Editing a minibinder against a LuxR family regulator

The target is a two component transcriptional regulator of the LuxR family, from Sulfuritalea hydrogenivorans.

Target sequence: MQTDRRSPFALIVEDHPLVSDSLVACIRDCDAALRVDTAESLRAALRILAQRPMPVLVVTDLTLTDANGMEAVKRLRAAVPHSPLLVFTALDDPELRNEAKALGVRGYLIKNASTQTLRDEIRTALGGRPHGPHAAPVGTAAPDPLLTPKQRAVLEELAAGRSNHQIAARMNISEETVRSHMKEILGRLAVKNRTEAVVRYLQMLRPDARR

Starting binder: DDEEEVEEIIRMFEELFDLLLERGRPPAFFRIFRNFLDENPDLGKYNDRLEEFGDRMYEEYARLLQ

Backbone model:
């Protein structure tokens, strides 16, 4: 469906799909009707902003495949000088935090912070009031080491509800290659179909799962 | 047993919904469910039960958006 280029939207710049999905959920918890676009790289983010230049919120990681440290923040700030910009990163470095503040970043959030802290910062950046003083912390579960990075990427696409055709296009590979990855994933997870593979994968990512 | 198969499918999707909800991704459930039905036309003989299940899950999701 064609959307209005000026419709309000939030932009997430994050190359890890699980983190990106968590951020989408938090934004939608604050405003269920808000369009959320995701970009897996700085280049992809800037392409979105060239077409839709007025996001109501930008959330970015500092570790992107095509940008280091504050370079992503500098480029995004220049592209959207008036939009609230949040950093959501694993890097807990006071010098980076100070640099982000100097660049007008609204908030600098560490990925191990509680879900409630993240939600409150997003709500404030969108102009809303924070909900509740405390929330259960966000669980941190390591992905199963049996899965390769490519297999995890396919599983994340499956968990997003994408078809083989869509996965192939997004990963720039053939549908035959997607089916090959799928067969390997089903074998490694000892499951019979792609939906069970998603279930097993998401179970492995729960906070209390070691395996 | 065809009835056992349908029940197993429904249990799998109920678990999927809970897991996706925990991850903040409930809309992905409906895309996965639709894709599954499209990829398994043999299940068409269970359409009424599967559509009723889908409607129930949609109503649950709609309540969560309140």
């Amino acid at each position: 469906m064609q959307t209005d280029r000026r419709s309000p939207f939030a932009l997430i710049v994050e190359d890890h799909p699980l983190v990106s999905d968590s951020l989408v959920a938090c934004i939608r918890d604050c405003d269920a009707a808000l369009r959320v676009d995701t970009a897996e790289s700085l280049r992809a983010a800037l392409r979105i902003l060239a077409q839709r230049p007025m996001p109501v919120l930008v959330v970015t990681d500092l570790t992107l495949t095509d940008a280091n440290g504050m370079e992503a923040v500098k480029r995004l700030r220049a592209a959207v000088p008036h939009s609230p910009l949040l950093v959501f990163t694993a890097l807990d470095d006071p010098e980076l935090r100070n640099e982000a503040k100097a660049l007008g970043v609204r908030g600098y959030l560490i990925k191990n912070a509680s879900t409630q802290t993240l939600r409150d910062e997003i709500r404030t950046a969108l102009g809303g009031r924070p909900h509740g003083p405390h929330a259960a912390p966000v669980g941190t579960a390591a992905p199963d080491p049996l899965l390769t990075p490519k297999q995890r990427a396919v599983l994340e696409e499956l968990a997003a509800g994408r078809s083989n055709h869509q996965i192939a296009a997004r990963m720039n590979i053939s549908e035959e290659t997607v089916r090959s990855h799928m067969k390997e994933i089903l074998g490694r997870l000892a499951v019979k179909n792609r939906t069970e593979a998603v279930v097993r994968y998401l179970q492995m990512l729960r906070p209390d799962a070691r395996r | 047993d065809d009835e056992e198969e349908v029940e197993e499918i429904i249990r799998m999707f109920e678990e999927l919904f809970d897991l996706l909800l925990e991850r903040g991704r409930p809309p992905a459930f409906f895309r996965i469910f639709r894709n599954f039905l499209d990829e398994n036309p043999d299940l068409g003989k269970y359409n009424d039960r599967l559509e009723e299940f889908g409607d129930r899950m949609y109503e649950e999701y709609a309540r969560l958006l309140q």

All structures and binding outcomes here are computed, not measured.

1. Problem: The first round tries Met12Phe/Phe13Met/Arg25Lys. In binder helix 1, Met12 rests on target Thr195 and Glu196, and Phe13 on Thr195; loop residue Arg25 pairs with target Glu156. Would you estimate that binding strengthens, weakens or holds? Solution: It weakens, by this estimate, so the start remains the working design. Phe12 adds target Val199 and Lys25 keeps the salt bridge, but Met13 only grazes Thr195, and binder Asn35 loses its hydrogen bond to target Gly161. Losing the aromatic packing at 13 may contribute.

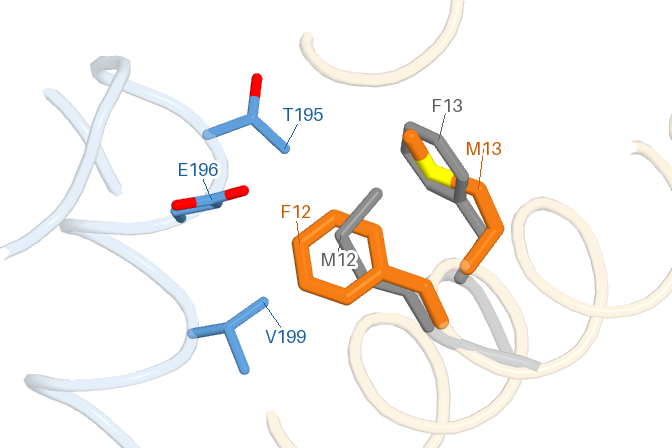
Met12Phe/Phe13Met beside target Thr195, Glu196 and Val199, with old side chains gray, new ones orange and target residues blue. Each close-up shows one of several predicted models, with close polar atoms joined by dashes; the text counts only contacts that most of the models share.

2. Problem: Met12Phe/Glu22Lys changes the same methionine and a helix 1 glutamate that pairs with target Arg206. Is the variant a stronger or weaker binder than the working design? Solution: Far weaker, as predicted, and it is dropped. No reliable pose emerges, so contacts cannot explain the result, though lysine could repel Arg206.

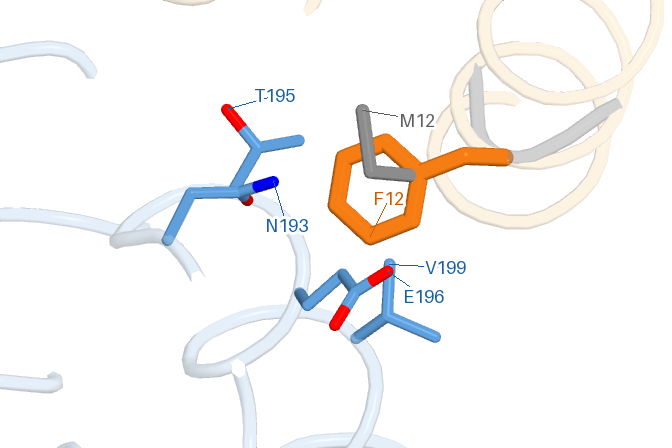
Met12Phe overlaid near target Thr195, Glu196 and Val199.

3. Problem: Glu7Arg/Arg25Ser replaces a helix 1 residue with no lasting target contact and the loop arginine paired with target Glu156. Does it bring about stronger binding? Solution: Yes, stronger binding is predicted, and this becomes the working design. Neither new residue holds a target contact, so the gain has no evident explanation, but the salt bridge from position 25 appears dispensable.

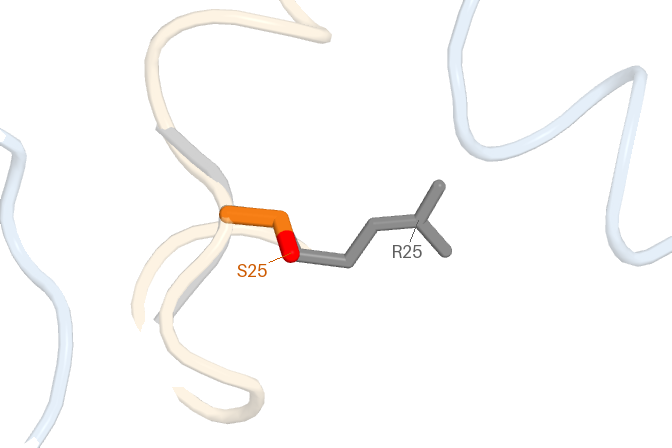
Arg25Ser, with no target residue close enough to draw.

4. Problem: Glu8Met/Leu20Ile/Glu22Lys alters helix 1, where Glu8 has no regular partner, Leu20 lies against target Leu202, and Glu22 pairs with target Arg206. Does it strengthen or weaken the complex? Solution: It weakens the modelled complex and is set aside. Met8 stays unengaged, Ile20 only brushes target Ala159 and Leu202, and Lys22 puts a positive charge near Arg206. Repulsion and a poorer fit of the beta-branched isoleucine are both plausible causes.

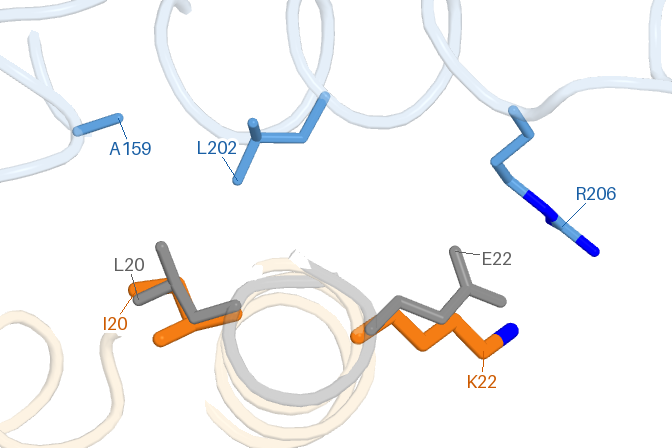
Leu20Ile/Glu22Lys beside target Ala159, Leu202 and Arg206.

5. Problem: Pro27Lys/Arg31Leu alters helix 2. Pro27 touches target Leu126, while Arg31 pairs with target Asp31, contacts Ala33 and Gly161, and hydrogen-bonds to the Ala160 backbone. What is your estimate of the effect on binding? Solution: Binding is roughly preserved, by this estimate, and the working design stays. Lys27 has no stable contact and Leu31 keeps only Gly161. The binder shifts, which might offset these losses.

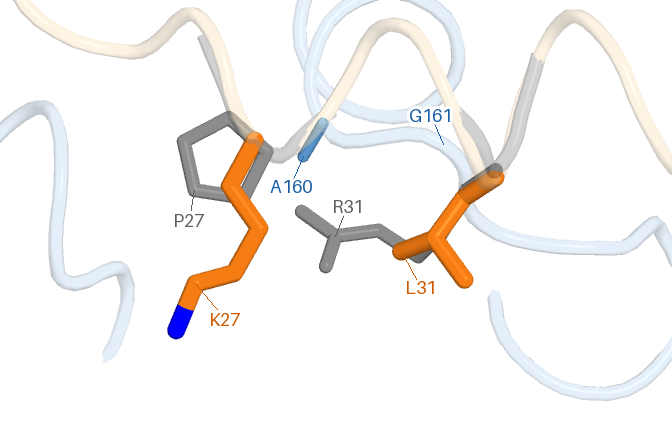
Pro27Lys/Arg31Leu with target Ala160 and Gly161.

6. Problem: Glu22Tyr/Tyr61Val replaces the partner of target Arg206 and a helix 3 tyrosine that lies on target Val56 and hydrogen-bonds to its backbone. Is this a stronger or weaker binder? Solution: Weaker, the prediction says, so it is not kept. In a shifted pose, Tyr22 leans on Arg206 without a salt bridge and Val61 loses touch with the target. Either the missing charge or the shorter reach could matter.

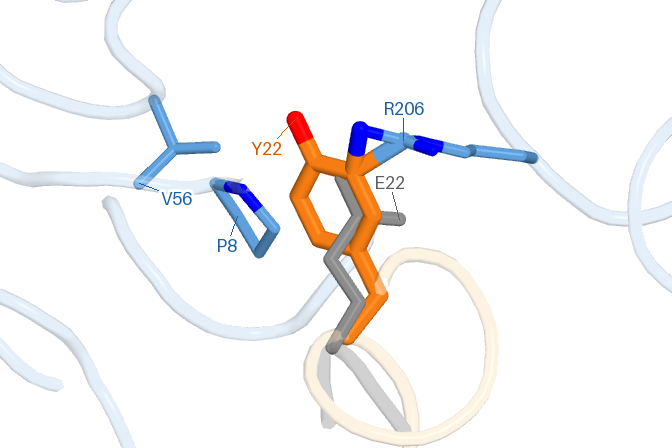
Glu22Tyr with target Arg206, Pro8 and Val56.

7. Problem: Arg23Leu/Gln66Asp changes the end of helix 1, where Arg23 now pairs with target Glu156 and touches Leu202, and the binder's last residue, which skims target Arg106. Does stronger binding result? Solution: No, predicted binding weakens, and the edits are dropped. The pose moves, Leu23 trades the salt bridge for packing across target Leu202, Leu205 and Arg206, and Asp66 finds no partner. These contacts leave the cause unclear.

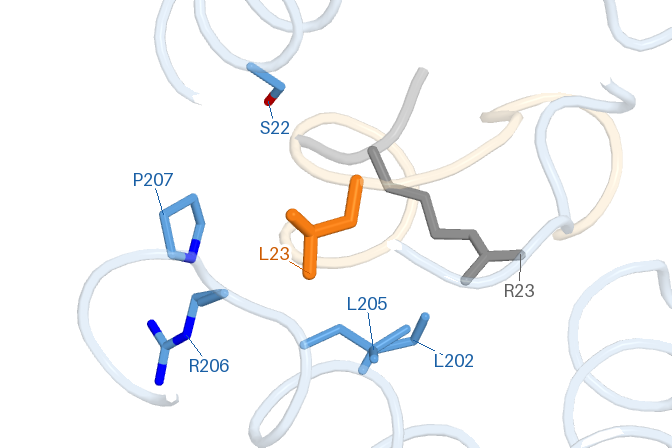
Arg23Leu near target Leu202, Leu205 and Arg206.

8. Problem: In Leu16Ala/Gly24Ser/Gly54Asn, the old helix 1 leucine covers target Val199, loop Gly24 grazes target Gly127 and Gly128, and Gly54 in helix 3 has no lasting contact. Is the complex strengthened or weakened? Solution: Greatly weakened, as modelled, so the working design stands. Ala16 hardly reaches Val199, Ser24 meets Gly128, and Asn54 brushes target Arg6. Lost hydrophobic burial at 16 is a likely cause, though it is not tested alone.

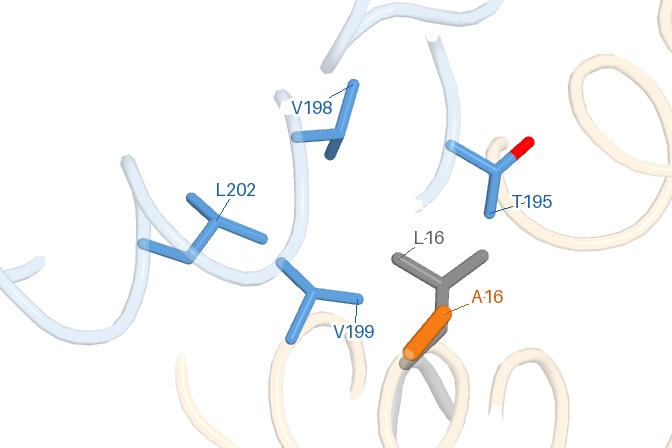
Leu16Ala with target Thr195, Val198, Val199 and Leu202.

9. Problem: Arg23Ala/Glu39Asp shortens the arginine that meets target Glu156 and Leu202, and a helix 2 glutamate lightly touching target Arg194. Do you expect binding to strengthen, weaken or hold? Solution: It weakens sharply, by this estimate, and neither edit is kept. Ala23 has no salt bridge and scarcely meets Leu202, while Asp39 remains marginal. Alanine may be too small to cover this patch.

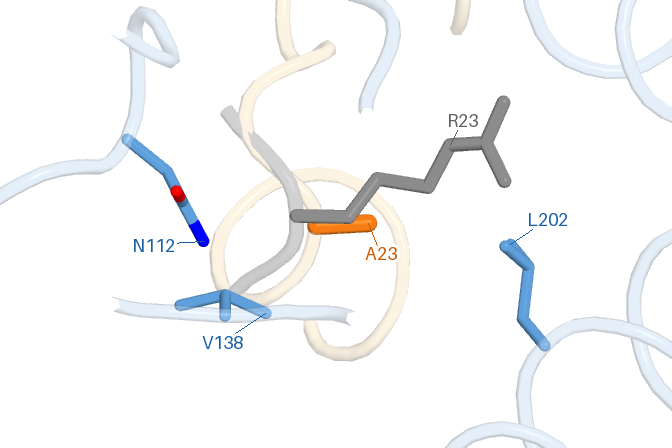
Arg23Ala with target Asn112, Val138 and Leu202.

10. Problem: Met12Phe/Leu19Tyr enlarges two helix 1 residues: Met12 on target Thr195 and Glu196, and Leu19 among target Val199, Leu202, Gln203 and Arg206. Is the variant stronger or weaker? Solution: It is predicted to bind far more weakly and is discarded. With no dependable pose to inspect, crowding by the rigid rings is only a guess.

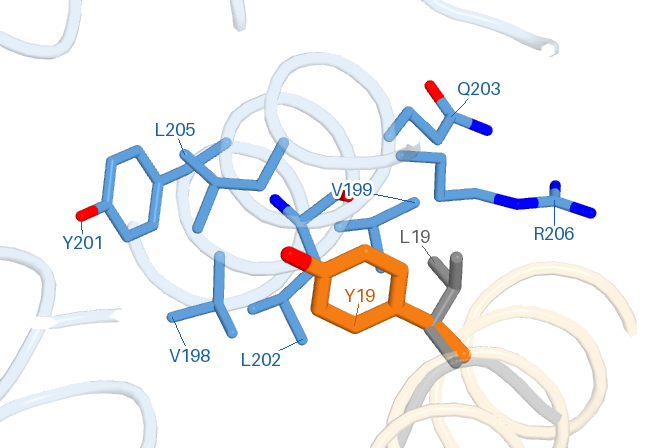
Leu19Tyr overlaid near target Val199, Leu202, Gln203 and Arg206.

11. Problem: Glu8Arg/Leu16Arg/Glu39Asn changes the unengaged Glu8, the leucine on target Val199 and the glutamate skimming target Arg194. Does it bring about stronger binding? Solution: No, computed binding is much weaker, and the working design stays. The variant cannot be placed with confidence. A charge at 16 would plausibly be costly to bury against valine.

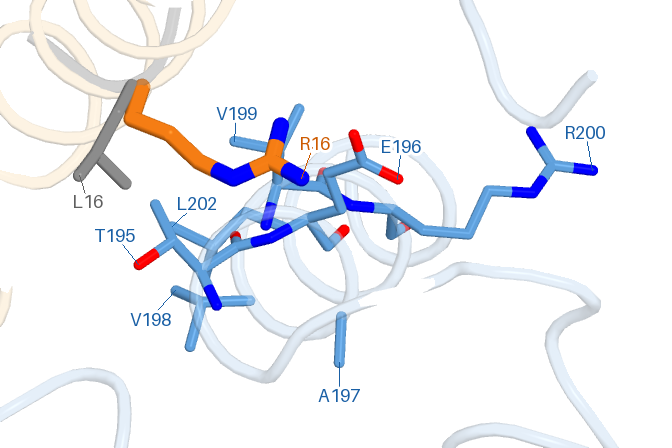
Leu16Arg overlaid near target Thr195, Val198, Val199 and Leu202.

12. Problem: Arg23Gln/Phe36His/Asp42Gln replaces the arginine at target Glu156 and Leu202, a helix 2 phenylalanine grazing target Thr195, and an unengaged helix 3 aspartate. Does it strengthen or weaken the complex? Solution: It greatly strengthens the predicted complex and becomes the working design. Gln23 lies along target Leu202, Leu205 and Arg206; His36 contacts target Asn193 and hydrogen-bonds to Thr195; Gln42 stays free. Binder Leu21 and Glu22 also engage target Arg129, and binder Ser25 hydrogen-bonds to target Asp31. Histidine's polar ring probably suits its polar neighbours, but no single edit can take the credit.

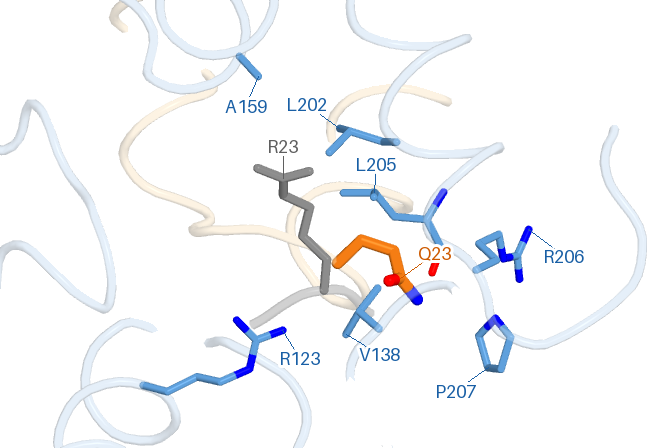
Arg23Gln beside target Leu202, Leu205 and Arg206.

13. Problem: Leu20Ile/Gly24Tyr/Glu51Tyr alters the leucine on target Leu202, the loop glycine whose backbone now bonds to target Arg123, and a helix 3 glutamate paired with target Arg6. Is this a stronger or weaker binder? Solution: Far weaker, by prediction, and it is dropped. Ile20 keeps Leu202 and Tyr24 makes broad contact, including a hydrogen bond to target Glu156. However, Tyr51 meets Arg6 without a salt bridge, and binder Leu21 and Glu22 lose their backbone bond and packing, respectively, with target Arg129. A bulky residue at 24 may disturb the turn.

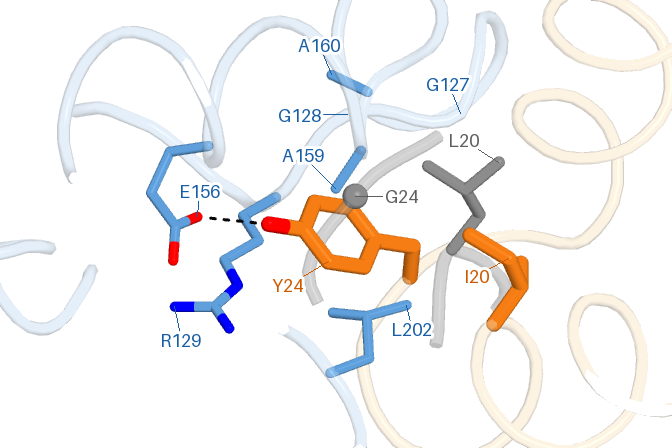
Leu20Ile/Gly24Tyr among target Gly128, Arg129, Glu156 and Leu202.

14. Problem: Leu19Tyr/Gln66Leu changes the leucine nestled among target Val199, Leu202, Gln203 and Arg206, and the terminal glutamine brushing target His82. Does binding become stronger? Solution: No, it is expected to weaken greatly, so the edits are left behind. No trustworthy pose is found, as in round 10. Both rounds share Leu19Tyr, suggesting that tyrosine fits this site poorly.

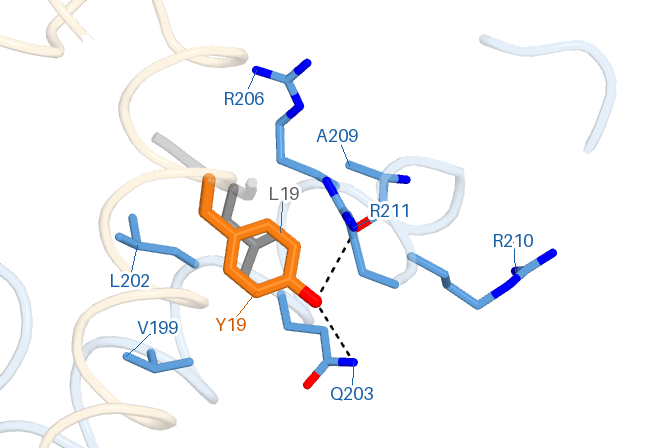
Leu19Tyr with target Val199, Leu202, Gln203 and Arg206.

15. Problem: Arg31Tyr/Glu51Pro replaces the binder's salt-bridge partners for target Asp31 and Arg6. Does it strengthen or weaken the complex? Solution: It weakens the computed complex substantially and is not carried forward. Tyr31 rests on target Pro8 and Gly161, Pro51 is unengaged, and the shifted binder loses contacts with target Arg129 and Arg206. Lost charge pairs and proline's disruption of helix 3 could both contribute.

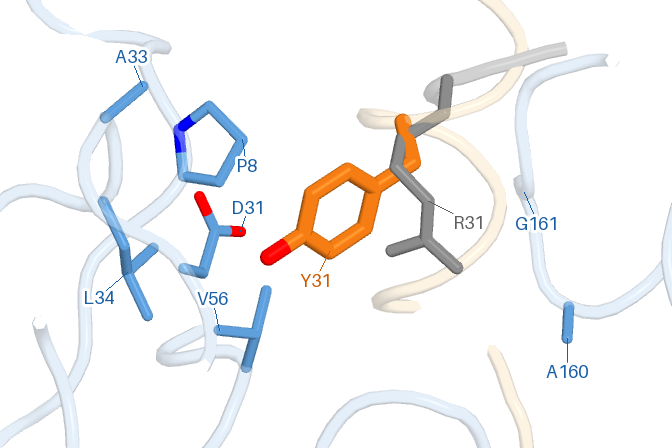
Arg31Tyr near target Pro8, Asp31, Ala160 and Gly161.

16. Problem: Glu22Gln/Arg31Ser neutralizes Glu22, now paired with target Arg129 and Arg206, and Arg31, which links target Asp31 and the Ala160 backbone. Would you estimate stronger, weaker or preserved binding? Solution: Much weaker, by this estimate, and the working design stands. Gln22 only skims Arg206 and Ser31 keeps just target Gly161. The binder shifts, gaining contacts with target Met54 and His82 but losing those with Arg129 and Asp31. Since round 5 tolerates losing Arg31, the charge at 22 may matter more, although the working designs differ.

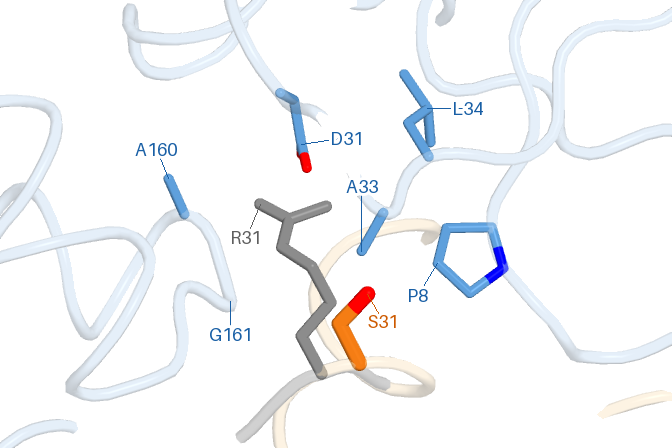
Arg31Ser near target Asp31, Ala33, Ala160 and Gly161.

The best design overall comes from round 12. It carries Glu7Arg/Arg23Gln/Arg25Ser/Phe36His/Asp42Gln, has a confidently modelled interface, and is predicted to bind far better than the start.

Final binder: DDEEEVREIIRMFEELFDLLLEQGSPPAFFRIFRNHLDENPQLGKYNDRLEEFGDRMYEEYARLLQ

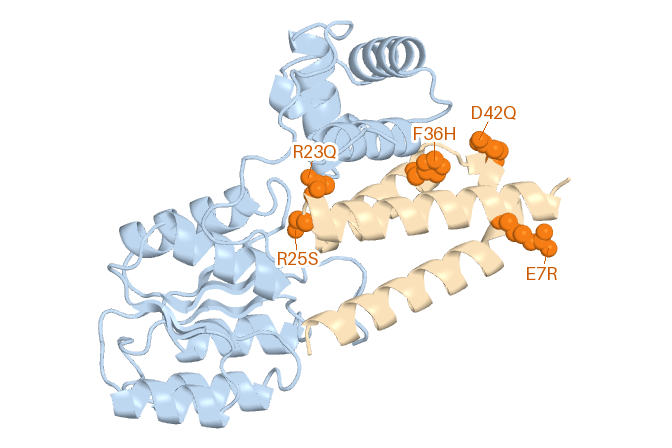
The final complex, with the target pale blue, the binder pale orange and side chains that differ from the start as orange spheres.

The predictions favor a hydrophobic face on binder helix 1, with Met12, Phe13, Leu16, Leu19 and Leu20 against target Thr195, Val199 and Leu202. Beside it, they favor an acid at 22 for target Arg129 and Arg206, and small loop residues at 24 and 25. Glutamine at 23 and a hydrogen-bonding histidine at 36 are supported as part of one combination. The modelled interface is completed by binder Arg31 at target Asp31, binder Glu51 and Asp55 at target Arg6, and binder Tyr61 and Leu65 on target Val56 and Leu126.

The predictions disfavor alanine or arginine at 16, tyrosine at 19, and removing the negative charge at 22. They also caution against phenylalanine at 12, isoleucine at 20, alanine or leucine at 23, and replacing Gly24 or Glu51. Every round combines edits, so each single-position preference remains an inference.